Student: The target is a DNA-binding NtrC family response regulator from the Rhizobium/Agrobacterium group: MYQRTVLIVEDEFLIRIVLADTLANEGFDVVEAANVLEAVAVLGQRKIDAVITDIDMPGGLSGLDLAKMISTTHRDVPVIIASGGHRLQADELPGDAVFVPKPYGLEAIAAMVGEMTERGTSRIAG

The starting antibody Fv, numbered sequentially along its heavy (H:) and light (L:) chains, is: VH: QITLKESGPTLVKPTQTLTLTCTVSGFRLSRASIHWIRQPPGKALEWLGVIIFFAGPNYNAAFMSRLTITKDNSKNQVVLTMNNMDPVDTATYYCARDVNIGSPLDYWGQGTLVTVSS VL: DIQMTQSPSSLSASVGDRVTITCKASQDIDSLLAWYQQKPGKAPKLLILDADLRRTGVPDRFSGSGYGTDFTFTISSLQPEDIATYFCQQYHDFPYTFGQGTKLEIK

Computed backbone of the complex, before any changes:
């Protein structure tokens, strides 16, 4: 019924804008943050249905720090973690976050967000 | 406590359709892709296909005319259907998990032996 | 399809020996190669991913290396519990393909 809202946390302006445009074209409401502190402020002020975050950002906090916070304070919010650097193994991910290596396909990210935010299909097995 | 378990018939006659179900626990199918792999007795593993969690299935071209993979996230099940079985299709069939794009298979079911004979 | 050629097909060694298994891809797969251990009657276990990254909980005697087309798997000091068949697998392109395996036995 309501439009799903996605928070993009990415310090690189051009990457952030292109991803935001792609998600908006797929029907999502998009909120942008350039660092972890801005992202935390957004999460405290409005309902967010999914988060896409880069790992390495300026300001002393990483996307992994953000994902860990979300896994404890907003447990039903799916997180996609993107990185061009070191690969994360499944047991290194906070909660059930998904890791995506850069460069990623914009349509693939939009499809992932759609699947991860679909009500009634997202259940922890067992 | 991540588990995958294959279930279905262990004996199939030639020309019949095989249906195998992979039931998962400890993770969400909305965040993981499930692959099907088989191993004929004494032979190498053969990749059959995958159902990608955010997209549809992708099949090995060698099998795609006979192969269907579907899922039901709410039942935690992925279903393999393989038509027109032949004795050469006798193998242990595995389902396995992929949680990252472009990653290997970190958890496997224990497998189920399917024998195709008259 | 990317063909994976693994050698040797079988290998016998003593406890404490260094064991080396090789895998060659028919085309460049960057570092997108995994190594699995399979014991009789069991499913494969993932040991090494991305050619050289040891999975959490895998003993440090297991290692991998390589890039492009030529890959190596090493057990630095063979233990009795390492009796198994070892497979390489590429995940660069679909279809995923596996090496034929190396059956490892202890003398």
């Amino acid at each position: 019924m309501y439009q799903r809202t996605v928070l993009i946390v990415e310090d690189e302006f051009l990457i952030r804008i292109v991803l935001a445009d792609t998600l908006a074209n797929e029907g999502f409401d998009v909120v942008e943050a350039a660092n972890v502190l801005e992202a935390v402020a957004v999460l405290g002020q409005r309902k967010i249905d999914a988060v896409i975050t880069d790992i390495d950002m300026p300001g002393g906090l990483s996307g992994l720090d953000l994902a860990k916070m979300i896994s404890t304070t907003h447990r039903d919010v799916p997180v996609i973690i993107a990185s061009g650097g070191h690969r994360l193994q499944a047991d290194e991910l906070p909660g059930d976050a998904v890791f995506v290596p850069k460069p990623y396909g914009l349509e693939a990210i939009a499809a992932m967000v759609g699947e991860m935010t679909e009500r009634g299909t997202s259940r922890i097995a067992g | 406590q991540i588990t995958l378990k294959e279930s279905g018939p262990t004996l199939v006659k030639p020309t019949q359709t095989l249906t195998l179900t992979c039931t998962v626990s400890g993770f969400r199918l909305s965040r993981a892709s499930i692959h099907w792999i088989r191993q004929p007795p004494g032979k190498a593993l053969e990749w059959l296909g995958v159902i990608i969690f955010f997209a549809g299935p992708n099949y090995n071209a060698a099998f795609m005319s006979r192969l269907t993979i579907t899922k039901d996230n709410s039942k935690n099940q992925v279903v393999l259907t393989m038509n027109n079985m032949d004795p050469v299709d006798t193998a242990t069939y595995y389902c396995a998990r992929d949680v990252n794009i472009g990653s290997p298979l970190d958890y496997w079911g224990q497998g189920t032996l399917v024998t195709v004979s008259s | 399809d990317i063909q994976m050629t693994q050698s040797p097909s079988s290998l016998s060694a003593s406890v404490g020996d260094r064991v080396t298994i090789t895998c060659k891809a028919s085309q460049d797969i960057d570092s997108l190669l995994a190594w699995y251990q399979q014991k009789p009657g069991k499913a494969p276990k993932l040991l090494i991913l991305d050619a050289d990254l040891r999975r959490t909980g895998v003993p440090d005697r297991f290692s991998g290396s390589g890039y492009g087309t030529d890959f190596t798997f090493t057990i630095s000091s063979l233990q009795p519990e390492d009796i198994a068949t070892y497979f390489c697998q590429q995940y660069h392109d679909f279809p995923y393909t596996f090496g034929q395996g190396t059956k490892l036995e202890i003398k």

Tutor: All structures and binding changes here are computational predictions, not measurements.

Student: What does H:R28->Q/H:F53->I do?

Tutor: It underperforms the starting design in silico. H:R28 forms a salt bridge with target D96, and H:F53 rests against target V98 and M112. Losing the charge or the ring could be responsible, but the variant cannot be placed reliably.

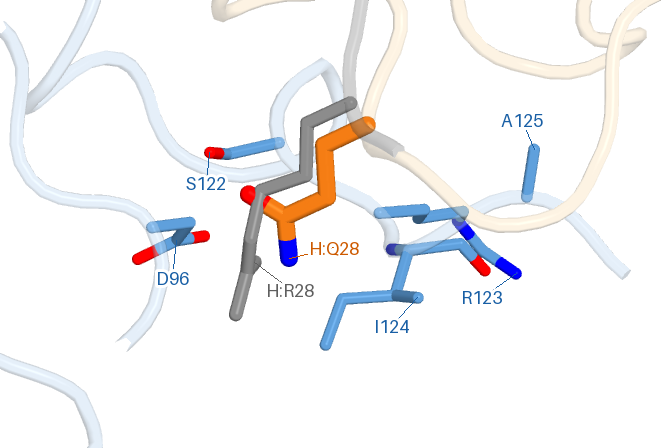
H:R28->Q is overlaid on the earlier pose, with the old side chain gray, the new one orange, and target D96 and S122 to A125 blue. In every panel, a dashed line is a polar contact in that particular model; a bond that most other predictions lack is treated as absent in the text.

Student: And H:R28->Y/H:S103->R?

Tutor: The calculation disfavors it. Tyrosine gives up the salt bridge to target D96, while arginine at H:103 might repel target R87, which the serine grazes. With the geometry uncertain, neither replacement can be singled out.

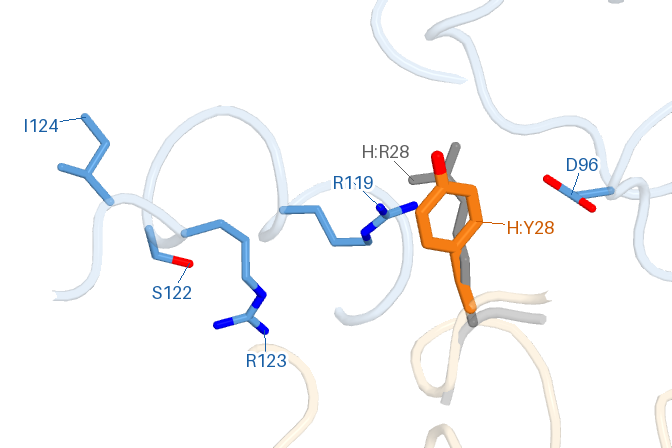
H:R28->Y is shown with target D96, R119, S122, R123 and I124.

Student: What about L:L32->Q/L:D50->E?

Tutor: It is predicted to weaken binding. L:L32 brushes target R87, and L:D50 forms a salt bridge with it. Glutamate keeps the charge, so its extra length or the polar glutamine may be the problem, though no dependable structure settles this.

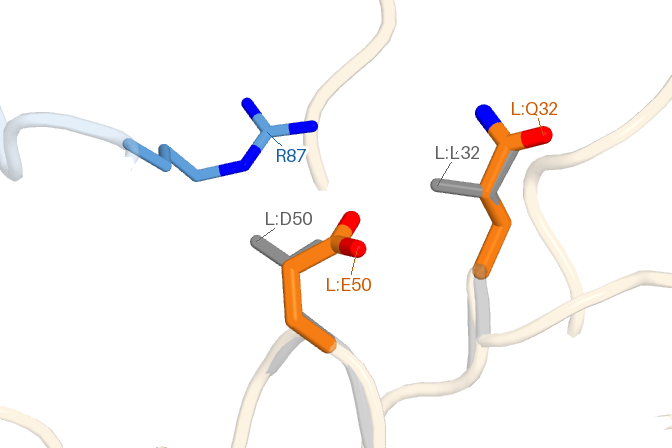
L:L32->Q/L:D50->E is overlaid on the earlier pose beside target R87.

Student: How does H:F54->Y fare?

Tutor: It far outperforms the starting design in silico and becomes the current lead. Both rings, in CDR-H2, lie against the target's helical A108, A111 and M112. The added hydroxyl shows no new hydrogen bond, and those from H:F27 and H:N100 to the backbone of target A125 and F99 disappear. The contacts do not explain the gain.

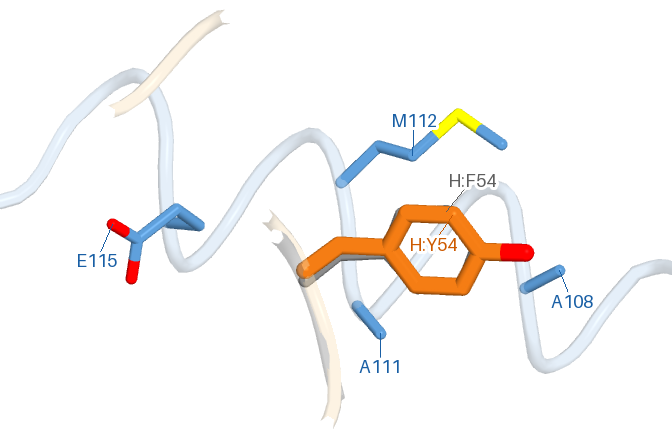
H:F54->Y is shown with target A108, A111, M112 and E115.

Student: What happens with H:G26->D/H:F53->N?

Tutor: The calculation strongly disfavors it against the current lead, and its placement is unresolved. H:G26 has no stable contact in the lead, whereas H:F53 covers target V98, M112 and M116. A small polar amide probably suits that greasy patch poorly, although losing glycine's flexibility could also matter.

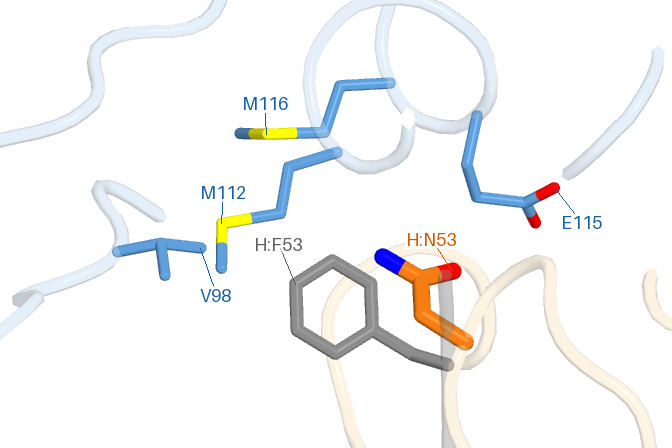
H:F53->N is overlaid on the earlier pose with target V98, M112, E115 and M116.

Student: And H:V99->M?

Tutor: Predicted binding is about the same, so valine stays. Either side chain at this CDR-H3 position meets target A90, and the longer methionine finds no further partner.

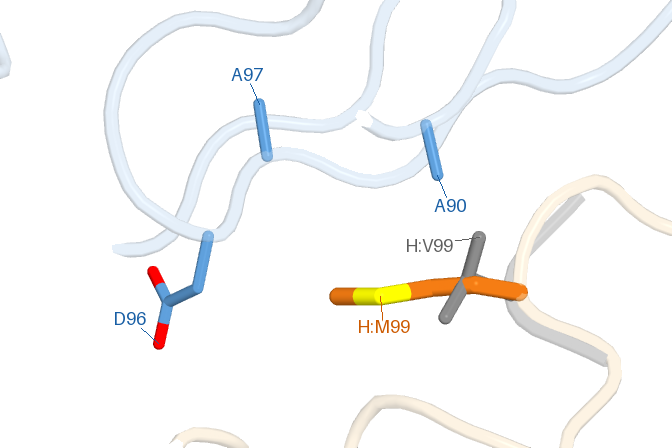
H:V99->M is shown with target A90, D96 and A97.

Student: What does L:D50->P/L:R54->F do?

Tutor: It is predicted to weaken binding greatly. In the lead's CDR-L2, L:D50 pairs with target R87 and the backbone of L:R54 hydrogen-bonds to target Q89. Proline removes the charge and may distort the loop, but no reliable pose emerges, and phenylalanine may share the blame.

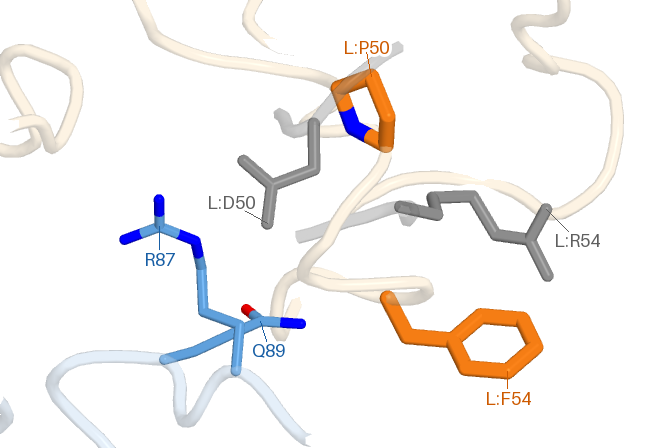
L:D50->P/L:R54->F is overlaid on the earlier pose with target R87 and Q89.

Student: How about H:Y54->L?

Tutor: It underperforms badly in silico. Tyrosine covers target A108, A111 and M112, while leucine's position is uncertain. Since leucine is hydrophobic too, this helix face seems to prefer a broad aromatic ring.

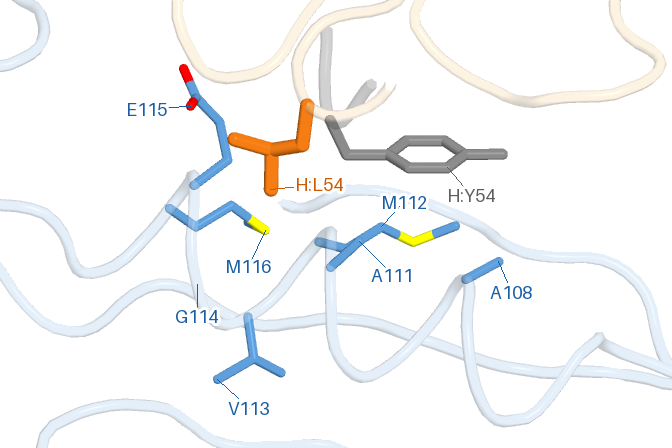
H:Y54->L is overlaid on the earlier pose with target A108 and A111 to M116.

Student: What comes of H:A32->K/H:G102->D/H:S103->T?

Tutor: The calculation favors it, making it the current lead. H:G102 and H:S103 only skim target R87, H:A32 has no lasting contact, and neither do any of the new residues. Elsewhere, H:I101 gains contact with target V98, L:D52 forms a salt bridge with target R87, and L:L53 leans on that arginine. The benefit may be indirect, and no single replacement can take credit.

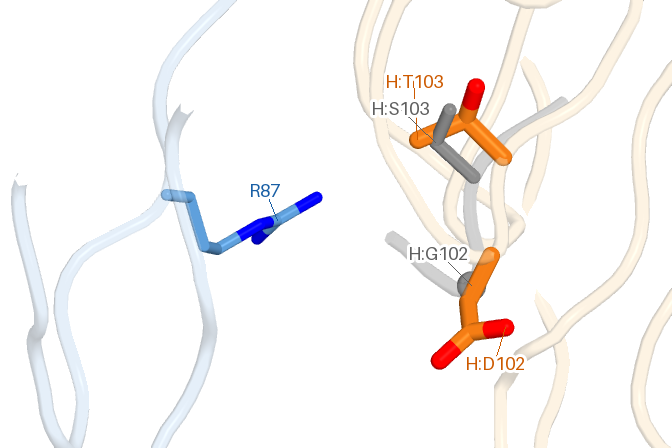
H:G102->D/H:S103->T is shown with target R87.

Student: And H:R28->Y/H:N100->G?

Tutor: This variant is predicted to strengthen binding and takes over as the current lead. H:28 trades its salt bridge with target D96 for a hydrogen bond from its own backbone. H:N100, which in the preceding lead again hydrogen-bonds to the backbone of target F99, becomes a glycine that hardly reaches it.

The pose shifts: H:K32 gains a hydrogen bond to the backbone of target D96, H:R31 reaches target D76 and P78, and H:I101 leaves target V98. Glycine may let CDR-H3 settle differently. H:R28->Y also appears in an earlier, disfavored pair, so its own contribution is unclear.

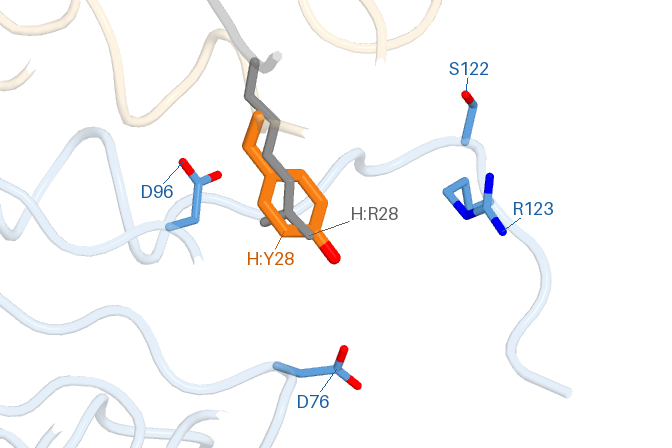
H:R28->Y is shown with target D76, D96, S122 and R123.

Student: What about H:K32->I/H:T103->L/L:L53->N?

Tutor: In silico it underperforms by a wide margin. H:K32 forms a salt bridge with target D96 and hydrogen-bonds to the backbone of D96 and A97. Isoleucine does neither, and H:Y28 loses its bond to D96 too. H:103 keeps contact with target F99, while L:53 goes from grazing target Q89 to hydrogen-bonding with it. The lost lysine is the likeliest cause.

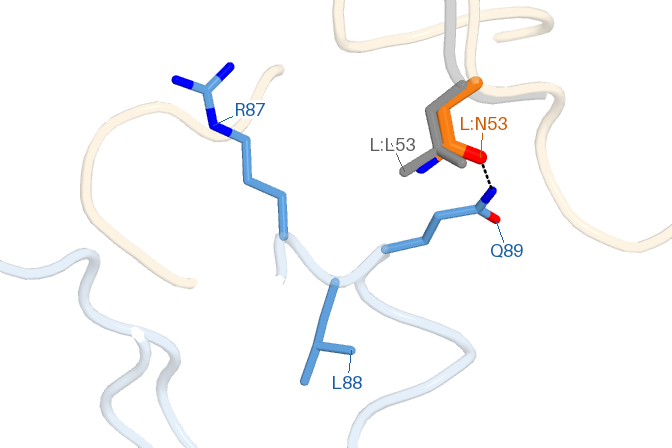
L:L53->N is shown with target R87, L88 and Q89.

Student: How does L:T56->N compare?

Tutor: The calculation finds it roughly level, and threonine stays. Asparagine still touches target D91 but exchanges the hydrogen bond there for bonds to target Q89, apparently an even trade.

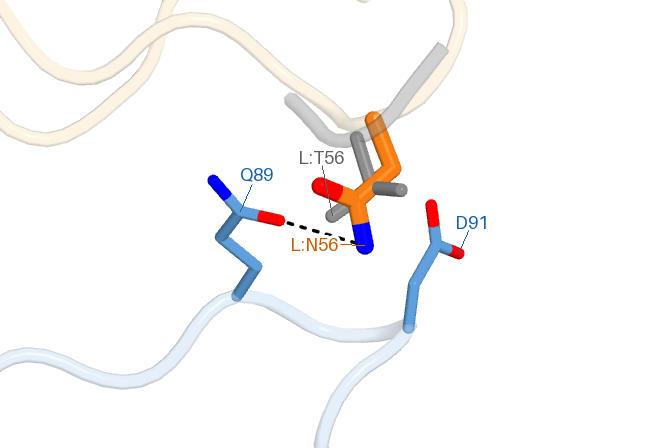
L:T56->N is shown with target Q89 and D91.

Student: What does H:K32->N do?

Tutor: It is predicted to weaken binding sharply. The shorter, neutral asparagine only brushes target D96, losing lysine's salt bridge and its bonds to the target backbone. This isolates the CDR-H1 position and suggests that reach and positive charge matter in this pose.

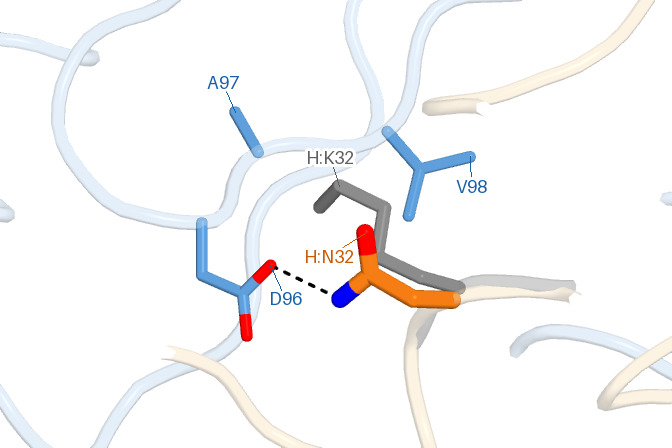
H:K32->N is shown with target D96, A97 and V98.

Student: And L:L49->Y?

Tutor: It roughly ties the current lead in silico and is not carried forward. The framework leucine scarcely meets target L88, whereas tyrosine lies against target Q89 and A90 and hydrogen-bonds to the A90 backbone. The backbone of L:D50 also gains a bond to target R87. Added contacts need not improve predicted binding.

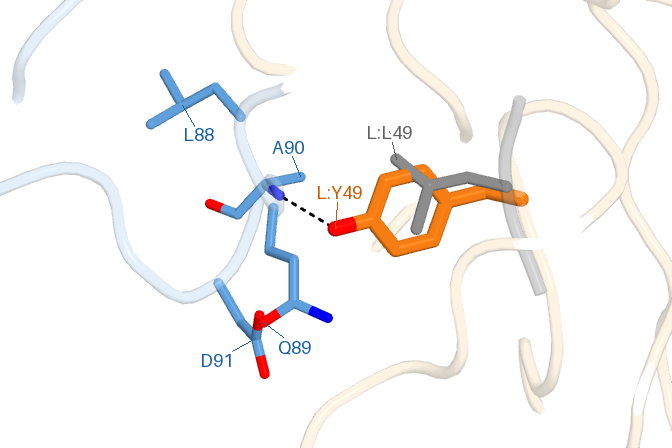
L:L49->Y is shown with target L88, Q89, A90 and D91.

Student: What happens with H:F53->Y/H:Y54->R/L:D50->R?

Tutor: The calculation heavily disfavors it and yields no trustworthy pose. Judging from the lead, H:53 brings a hydroxyl toward target V98 and M112, H:54 swaps a ring for a charge at a nonpolar helix face, and L:50 could repel its former partner, target R87. Any of these might contribute.

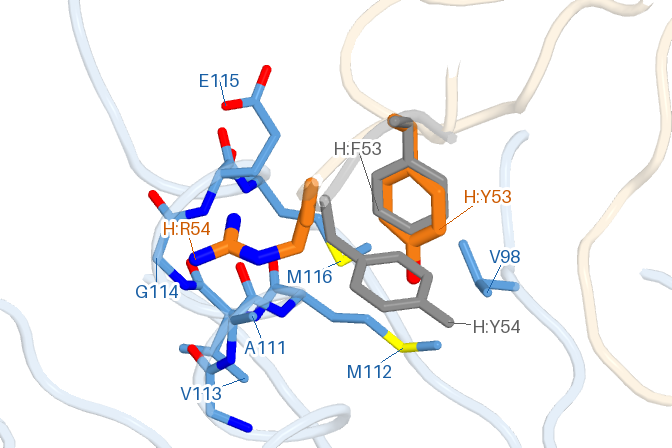
H:F53->Y/H:Y54->R is overlaid on the earlier pose with target V98 and A110 to M116.

Student: Which design ranks highest overall?

Tutor: The one carrying H:R28->Y/H:A32->K/H:F54->Y/H:N100->G/H:G102->D/H:S103->T, with the light chain unchanged. It far outperforms the starting design in silico, and its sequence is: VH: QITLKESGPTLVKPTQTLTLTCTVSGFYLSRKSIHWIRQPPGKALEWLGVIIFYAGPNYNAAFMSRLTITKDNSKNQVVLTMNNMDPVDTATYYCARDVGIDTPLDYWGQGTLVTVSS VL: DIQMTQSPSSLSASVGDRVTITCKASQDIDSLLAWYQQKPGKAPKLLILDADLRRTGVPDRFSGSGYGTDFTFTISSLQPEDIATYFCQQYHDFPYTFGQGTKLEIK

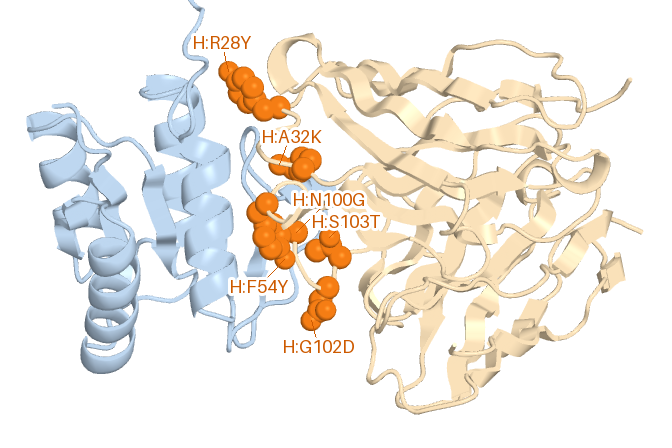
The final complex shows the target in pale blue and the binder in pale orange, with side chains that differ from the start as orange spheres.

Student: What does this target want from a binder?

Tutor: The predictions favor aromatic rings on its hydrophobic patch: phenylalanine at H:53 against target V98, M112 and M116, and tyrosine at H:54 against target A108, A111 and M112. In the final pose they also favor a long, positive lysine at H:32 facing target D96. Single replacements support H:Y54 and H:K32, while the case for H:F53, and for aspartate at L:50 opposite target R87, rests on combined ones.

Around these, the modelled interface has H:V99 and H:I101 bonding backbone to backbone with target F99, and H:K71 and H:N73 engaging target E115. The replacements tried at H:99, L:49 and L:56 make little predicted difference. The calculations argue against nonaromatic residues at H:54 and neutral ones at H:32 and, less certainly, against losing the ring at H:53 or the aspartate at L:50.